# A Nanobody on the Protein Component of Ribonuclease P

The target is the ribonuclease P protein component from Chlamydiifrater, a protein that in bacteria assists an RNA enzyme in maturing transfer RNA. The binder is a nanobody, numbered here sequentially along the chain shown.

Target sequence: MSSFSLPKKFRILKRKQFLYTQRQGTCFRGRQALFYVTLSKKSSARLGITVSKKFGKAVARNSFKRKVREAFRHSRPSLPSCSIVVMPQSSSVMPSVQSLFDDFLNCIPKIKQMNLDSCSRNSTPDL

Starting nanobody: QVQLQESGGGLVQAGGSLRLSCAASGNTSGIYIMGWYRQAPGKEREFVAAISKSGSTGYADSVKGRFTISRDNAKNTVYLQMNSLKPEDTAVYYCASLNPEYWGQGTQVTVSS

Predicted starting complex, target first:
């Protein structure tokens, strides 16, 4: 299996879900990236990645995507069912796979709090 | 090279507890993520828990609340405390490092009813 690919079942495939997550998702600031999260009824966490041209040239943007995918591959079995869109922070520092892995895992308590809040106030409808 | 050695497996009654250890030796300076996987007879190997050097942890839903992963960085050792064991926890438990990837030989855990 290519180290650059993530199976379709672990990717956000629908553009509407991707954009919804970026616009309406809860933002968690990691040490190395920003994480936009929405709750999902799917069987596993699913990943999207947004890297603007401001981050760098194509080589740098692709390097960021590869590192995020690798970190997600290792953290995914621990993650709740959700859609996660990841983007670089405004800093120019290229994150490491290790720091992104920690960021993913540190999101878990925050995502679980989203589930509790959704149940106690109102739920996000399916889109 | 890195060697991973599991210990602490055995036979335990349902509802009981067991603590697995995984000692890493060799050139361990590059290991950041360690975890536990298990394989029951006739099933694929499945994720159980992972821990980073900084202490971030993750668990499979099937073990959450019952199992606790921890590590002692000074000893290069990772532990899996398994409480409230069920017969469906019966499996060979493997210690692994991730990125770089190394695997232990596995230790049998058998939970009787």
């Amino acid at each position: 299996m290519s180290s650059f690919s993530l199976p379709k079942k672990f990717r956000i495939l629908k553009r509407k879900q991707f954009l919804y997550t970026q616009r309406q998702g809860t933002c968690f600031r990691g040490r190395q990236a920003l994480f936009y999260v929405t709750l999902s009824k799917k069987s596993s966490a699913r990943l999207g990645i947004t890297v603007s041209k401001k981050f760098g040239k194509a080589v740098a943007r692709n390097s960021f995507k590869r590192k995020v995918r690798e970190a997600f591959r290792h953290s995914r079995p621990s993650l709740p069912s959700c859609s996660i869109v990841v983007m670089p922070q405004s800093s120019s520092v290229m994150p490491s796979v290790q720091s992104l892995f920690d960021d993913f895992l540190n999101c878990i308590p925050k995502i679980k709090q989203m589930n509790l809040d959704s149940c106690s106030r109102n739920s996000t409808p399916d889109l | 090279q890195v060697q991973l050695q599991e210990s602490g497996g055995g036979l335990v009654q349902a509802g009981g507890s067991l603590r697995l250890s995984c000692a890493a030796s060799g050139n361990t300076s590059g290991i950041y993520i360690m975890g536990w996987y298990r394989q029951a007879p006739g099933k694929e190997r499945e994720f159980v828990a992972a821990i980073s050097k900084s202490g971030s942890t993750g668990y499979a839903d099937s073990v959450k609340g019952r199992f606790t992963i921890s590590r002692d960085n000074a000893k290069n050792t990772v532990y899996l405390q398994m409480n409230s064991l069920k017969p469906e926890d019966t499996a060979v438990y493997y210690c692994a490092s991730l990125n770089p990837e190394y695997w232990g030989q596995g230790t049998q855990v058998t939970v009787s009813s």

The structures and outcomes below are computed. Each verdict comes from predicted interface scores, and no affinity was measured.

In the starting model the nanobody lay mainly against helical parts of the target. From its first loop (CDR1), Y32 packed on the target's Q98 and D102 and hydrogen-bonded to D102, while I33 packed on F101. From the second loop (CDR2), S52 packed on F101, and S52, S54 and S56 all hydrogen-bonded to D102; S56 also bonded to N106 and packed on D102 and L105. The third loop (CDR3) contributed L98, packed on H74. In the framework, F47 packed on P77 and S78, and K64 sat close to K112, a pairing of like charges. This design was the first parent.

## CDR2 over F101, D102 and N106

The first mutant carried S52L + S54N. In the parent, S52 packed on the target's F101 and hydrogen-bonded to D102, and S54 made a second hydrogen bond to D102. The two swaps together were predicted to weaken binding to the target by a large margin, so the parent was kept. The model gave no trustworthy placement for the mutant, and its new contacts cannot be read. A likely contributor is L52, whose side chain is bulkier than serine's and cannot hydrogen-bond to D102.

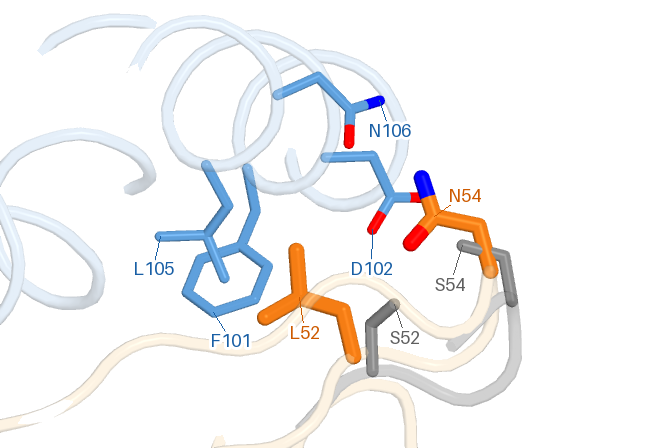
S52L + S54N, with the mutant laid onto the parent's pose: old side chains in gray, new ones in orange, and the target's F101, D102, L105 and N106 in blue. These views use one predicted model apiece and draw its polar contacts as dashes; the text counts only contacts that most of the models share.

The next mutant combined S56H + G58F. S56 hydrogen-bonded to the target's D102 and N106 and packed on D102 and L105, while G58 only grazed S78, L105 and I108. In this mutant the predicted bond with the target was far weaker than in the parent, which stayed in place. Again the modelled pose was too uncertain to yield contacts. Glycine has no side chain, so the large ring of F58 may have crowded the interface, but this pair alone cannot separate its effect from that of H56.

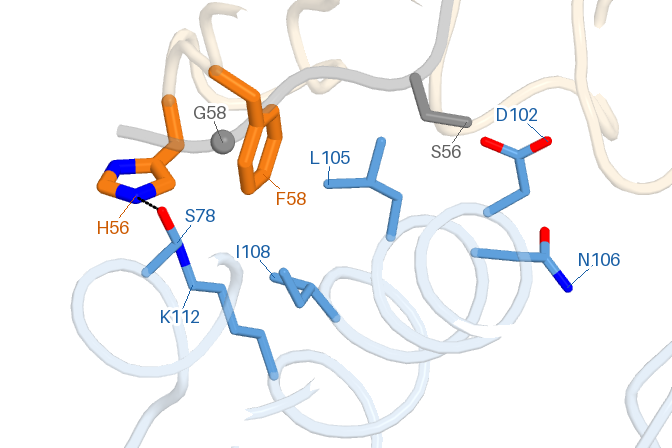
S56H + G58F beside the target's S78, D102, L105, N106, I108 and K112.

## CDR1 and CDR3 around Q98 and H74

Y32E + L98I changed two loops at once. Y32 packed on the target's Q98 and D102 and hydrogen-bonded to D102; L98 packed on H74. What followed for binding, by prediction, was severe impairment, and the parent remained unchanged. No reliable arrangement emerged from which to list contacts. The probable difficulty is charge: E32 would bring a negative side chain toward D102, which is also negative.

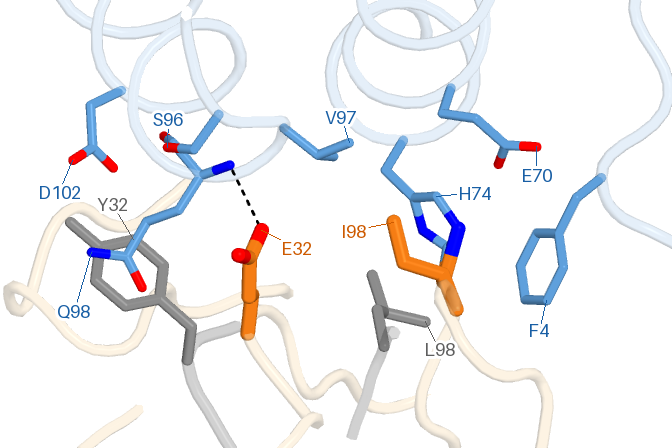
Y32E + L98I, with the target's F4, E70, H74, S96, V97, Q98 and D102.

## CDR2 beside S78 and L105

A50H + S56H returned to the second loop. A50 made only slight contact with the target's F101, while S56 held its hydrogen bonds to D102 and N106 and packed on D102 and L105. The pair was predicted to strengthen binding to the target, and the mutant became the new parent. H50 now packed on S75, S78, F101 and L105 and hydrogen-bonded to S78. H56 packed on D102, L105 and N106 without the serine's hydrogen bonds, and I33 gained packing on H74. Histidine is both larger than alanine and polar, which probably helped at position 50, though the swaps were not tested apart. The result also shows that H56 can be accommodated, which puts more suspicion on F58 in the earlier pair.

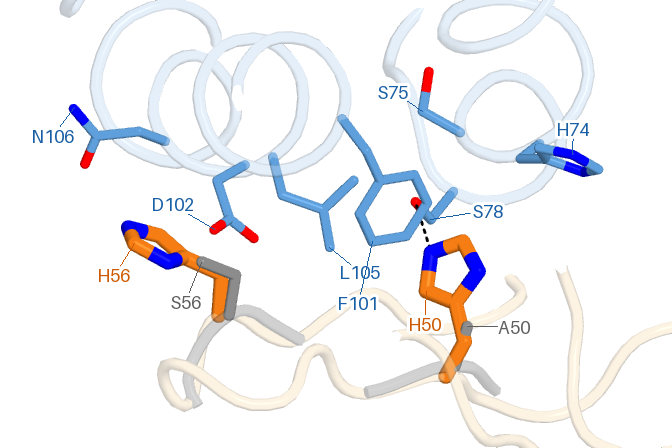
A50H + S56H, with the target's H74, S75, S78, F101, D102, L105 and N106.

## CDR1 beside Q98, F101 and D102

Y32E came up again, this time as Y32E + E101W. Y32 still packed on the target's Q98 and D102 and hydrogen-bonded to D102, and E101, in CDR3, had no steady contact with the target. The mutant's bond with the target was predicted to be far weaker than the parent's, and the swaps were dropped. The computed pose was not dependable. Repulsion between E32 and D102 is again a reasonable inference, but W101 could have contributed.

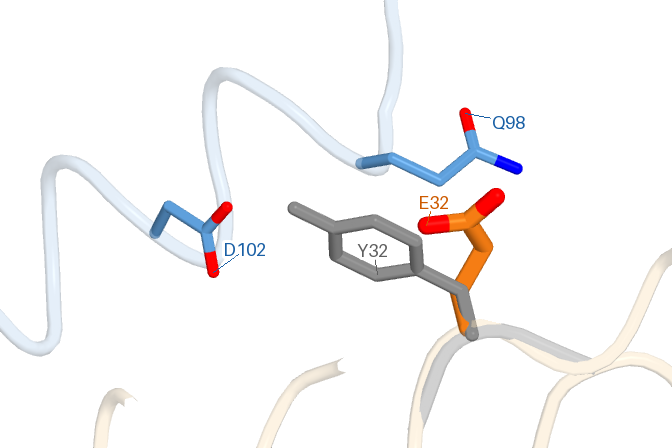
Y32E, with the mutant laid onto the parent's pose, beside the target's Q98 and D102.

I33P + S54R followed. I33 packed on the target's H74 and F101, and S54 hydrogen-bonded to D102. The predicted consequence for binding was enhancement, and both swaps were carried forward. P33 kept the packing on F101. R54 packed on R31 and D102, and its backbone hydrogen-bonded to D102. Elsewhere, S52 added packing on D102 and the backbone of K53 a hydrogen bond to it, while Y32 gave up its contacts with D102 and its packing on Q98 for a backbone hydrogen bond to Q98. The gain may owe something to the attraction between R54's positive charge and D102's negative one, enough to outweigh the nearness of R31, a like charge. The part played by P33 is not isolated.

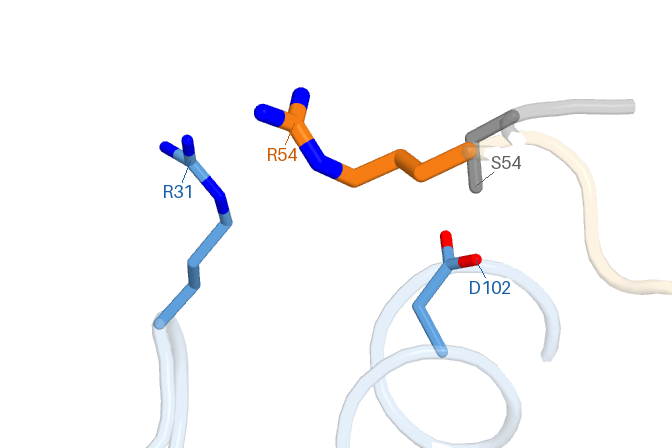
S54R beside the target's R31 and D102.

## Position 54 and its neighbors

R54F + N99G tested the new arginine along with a CDR3 residue. R54 packed on the target's R31 and D102 and made its backbone hydrogen bond to D102; N99 packed on V97. Together the swaps were predicted to weaken binding to the target, and the parent was retained. F54 still packed on R31 and D102, but the backbone hydrogen bonds from positions 54 and 53 to D102 were gone, and G99 had no steady contact. H56 did gain a hydrogen bond to D102. Phenylalanine keeps the bulk but not the charge, which may explain part of the loss; G99 may explain another part.

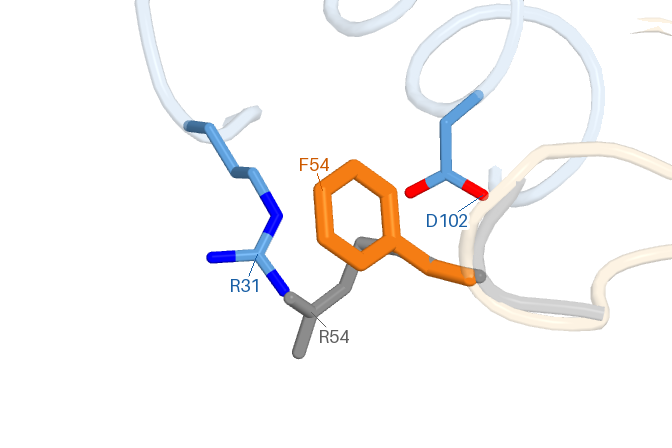
R54F beside the target's R31 and D102.

Y59F + N99S was gentler chemistry. Y59, in CDR2, only brushed the target's P77 and S78, and N99 packed on V97. The mutant was predicted to bind about as strongly as the parent, and it was not carried forward. F59 kept the same slight contact, and S99 exchanged the packing on V97 for a hydrogen bond to E70. That exchange of one modest contact for another probably accounts for the even result.

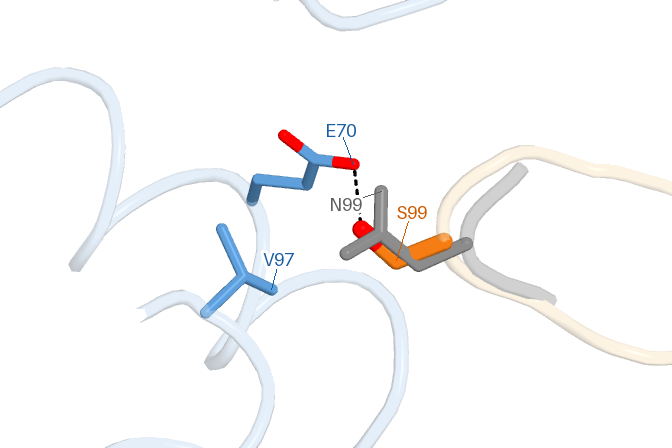
N99S beside the target's E70 and V97.

R54P + Y59S changed the arginine once more. R54 had its contacts with the target's R31 and D102, and Y59 its light touch on P77 and S78. For binding, the prediction was impairment, and the parent kept its arginine. P54 packed on D102 alone, and the backbone hydrogen bonds from positions 54 and 53 to D102 disappeared, although H56 gained one to D102. S59 touched the same two residues as lightly as before. The missing positive charge at position 54 is the likelier cause, since the contacts at 59 hardly changed.

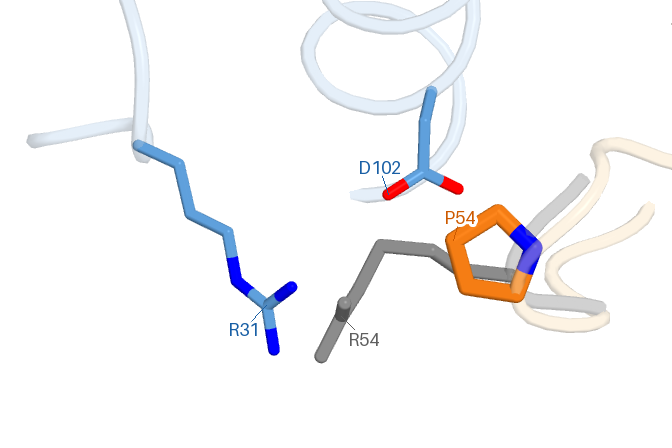
R54P beside the target's R31 and D102.

## CDR3 near H74 and S2

Y59E + E101L joined a CDR2 swap to one in CDR3. Y59 still lay lightly against the target's P77 and S78, while E101, in the current parent, packed on S2. The two swaps were predicted to weaken binding to the target greatly, and neither was kept. The model did not settle on a believable pose. L101 replaces a charged side chain with a greasy one, which may have suited its surroundings poorly, but E59 is not cleared by this result.

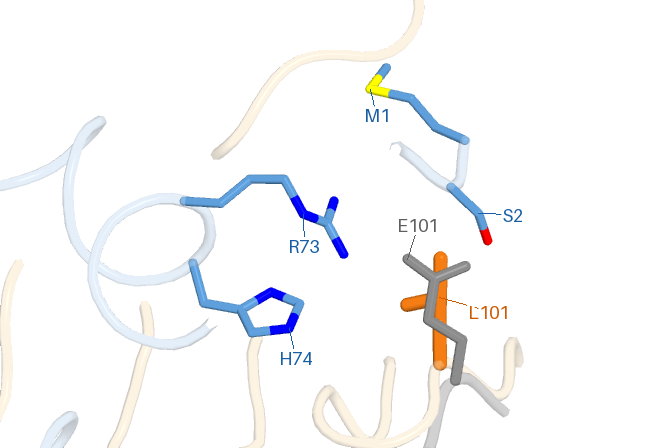
E101L, with the mutant laid onto the parent's pose, beside the target's M1, S2, R73 and H74.

G58A + L98F came next. G58 only skimmed the target's S78, L105 and I108; L98 packed on H74 and made a backbone hydrogen bond to it. The predicted bond with the target was far weaker in this mutant than in the parent, which stood. With no secure pose, the contacts do not show which swap did the harm. Both side chains are larger than the ones they replaced, so crowding is a possibility at either place.

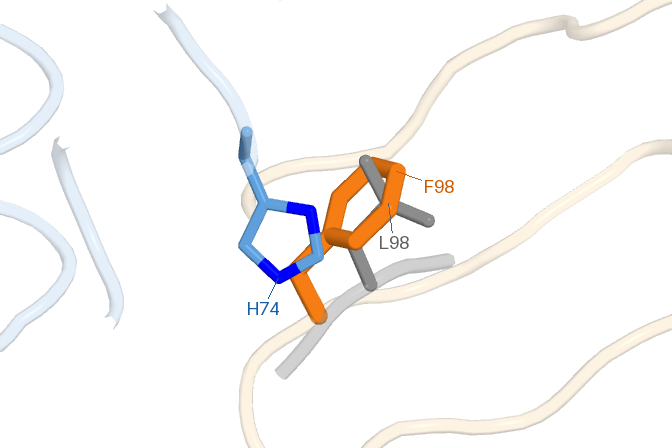
L98F beside the target's H74.

K53Y + E101Y put two aromatic rings into the loops. The backbone of K53 hydrogen-bonded to the target's D102, and E101 packed on S2. By prediction, binding was heavily impaired, and the parent went on without them. The mutant's placement was too doubtful to interpret. Both swaps remove a charge and add a bulky ring, and either change could be to blame.

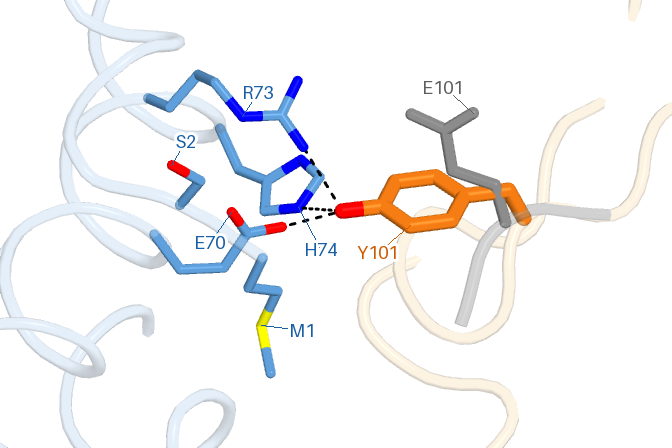
E101Y beside the target's M1, S2, E70, R73 and H74.

## CDR1 and CDR2 facing Q98 and D102

Y32D + R54S altered both loops. Y32 made a backbone hydrogen bond to the target's Q98, and R54 packed on R31 and D102 with its own backbone hydrogen bond to D102. The mutant was predicted to bind the target much more weakly, and the parent was left alone. No firm pose was available. Both swaps make the binder more negative on a side that faces D102, so repulsion, or lost attraction, is a fair inference.

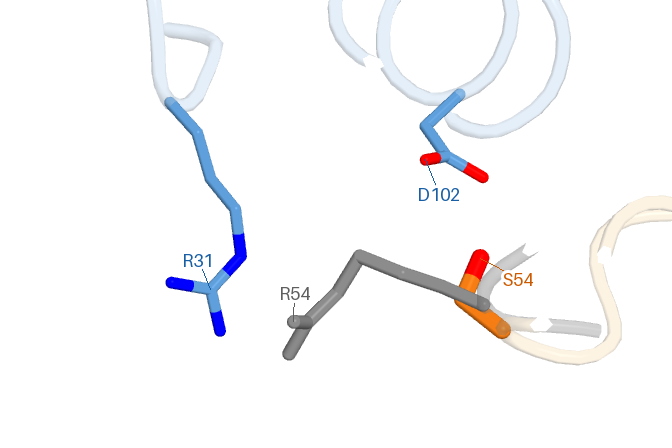
R54S, with the mutant laid onto the parent's pose, beside the target's R31 and D102.

I31S + Y59D involved two residues at the margin. I31 had no steady contact with the target, and Y59 only brushed P77 and S78. In this mutant the bond with the target was predicted to be stronger than in the parent, and it became the new parent. S31 came lightly against Q98 and D59 against S78. Around them, P33 gained packing on Q98, H56 a hydrogen bond to N106, and L98 packing on F101. The backbone hydrogen bonds of Y32 to Q98 and K53 to D102 were lost, as was H56's packing on D102. These mixed changes do not explain the gain clearly, or say which swap brought it.

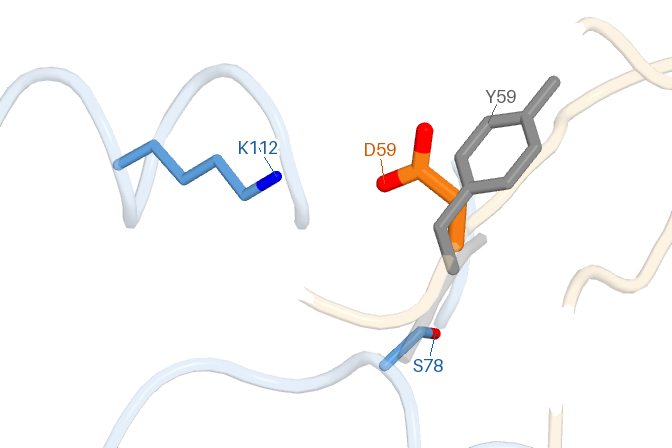
Y59D beside the target's S78 and K112.

## Y32, S52 and L98 in the new parent

Y32L + L98I revisited two familiar positions. Y32 now merely grazed the target's Q98, while L98 packed on H74 and F101 and made a backbone hydrogen bond to H74. The predicted effect on binding was no net change, and the parent was kept. L32 touched Q98 as lightly as the tyrosine had. I98 held its packing on H74 and F101 but lost the backbone hydrogen bond, and N99 no longer packed on Q98. Leucine and isoleucine are similar in size and greasiness, which probably explains the tolerance at 98.

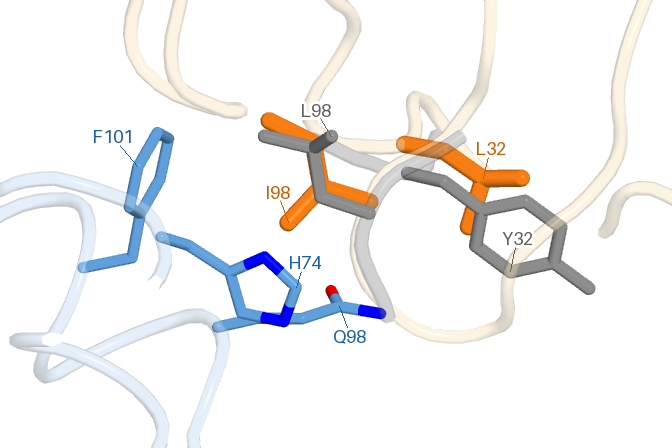
Y32L + L98I beside the target's H74, Q98 and F101.

S52T + T57Y went back to the middle of CDR2. S52 packed on the target's F101 and D102 and hydrogen-bonded to D102; T57 lightly touched L105 and I108. The pair was predicted to weaken binding to the target severely, and the parent was unaltered. The model offered no convincing pose. Threonine can still hydrogen-bond, so added bulk, at 52, at 57 or at both, is the more plausible problem.

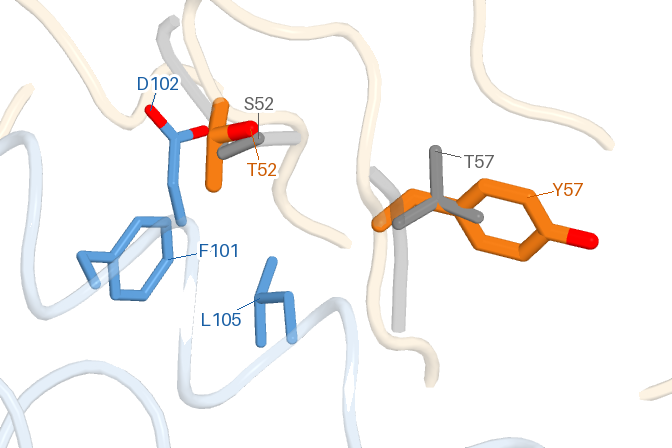
S52T + T57Y, with the mutant laid onto the parent's pose, beside the target's F101, D102 and L105.

D59S + L98V tested a recent swap and the CDR3 leucine. D59 barely met the target's S78, and L98 packed on H74 and F101 with its backbone hydrogen bond to H74. The mutant's predicted bond with the target was about as strong as the parent's, so nothing was carried forward. S59 made the same faint contact. V98 kept the packing but lost the backbone hydrogen bond, and N99 again lost its packing on Q98. A slightly smaller greasy side chain evidently still served at 98 in the model.

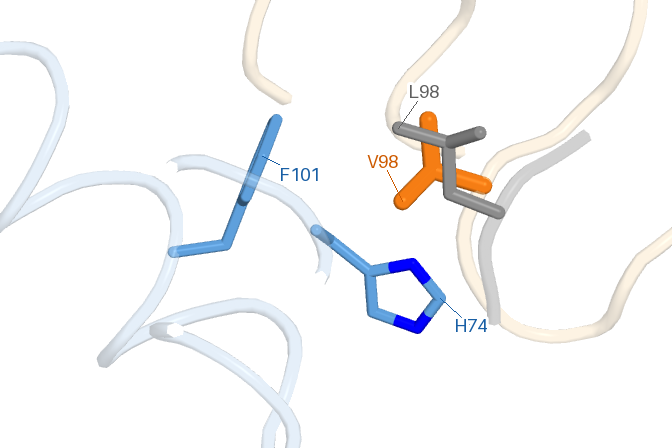
L98V beside the target's H74 and F101.

## The final design

The best design overall was the I31S + Y59D mutant, which also carried A50H, S56H, I33P and S54R. It was predicted to bind far better than the starting nanobody, with a confidently modelled interface.

Final nanobody: QVQLQESGGGLVQAGGSLRLSCAASGNTSGSYPMGWYRQAPGKEREFVAHISKRGHTGDADSVKGRFTISRDNAKNTVYLQMNSLKPEDTAVYYCASLNPEYWGQGTQVTVSS

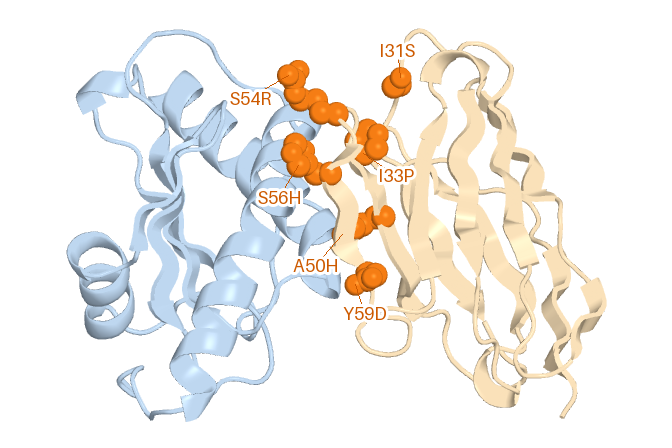
The whole final complex, with the target in pale blue, the binder in pale orange, and the side chains that differ from the start as orange spheres.

## What this target wants from a binder

The predictions favor a CDR2 that is polar and well fitted around the target's F101 and D102. Position 52 appears to need a small serine: leucine and threonine both failed there, though each had a partner. Histidine suits position 50, where it reaches S75, S78, F101 and L105, and position 56, where it meets L105 and N106; the two arrived together, so their shares are unknown. Position 54 favors arginine near D102, since phenylalanine, proline and serine all fared worse, again in pairs.

In CDR1, proline at 33 packs on Q98 and F101, but its own worth was never isolated. Position 32 can be tyrosine or leucine. Acids there are best avoided: all three mutants with one failed badly, always alongside another swap.

In CDR3, position 98 wants a greasy, unbranched or branched aliphatic side chain against H74 and F101; leucine, isoleucine and valine all served, while phenylalanine remains in doubt. Position 99 accepts asparagine or serine, and glycine is a riskier choice. E101 is best left alone, as tryptophan, leucine and tyrosine each appeared in a failed pair.

At the edge, position 59 is forgiving of aspartate and serine, with glutamate unresolved. G58 is safest as glycine, and aromatic bulk at 53 or 57 is a poor bet. The general lesson is to match D102 with positive charge and hydrogen bonds, fill the space near F101 and H74 with side chains of moderate size, and keep extra bulk out of the tightly fitted parts of CDR2.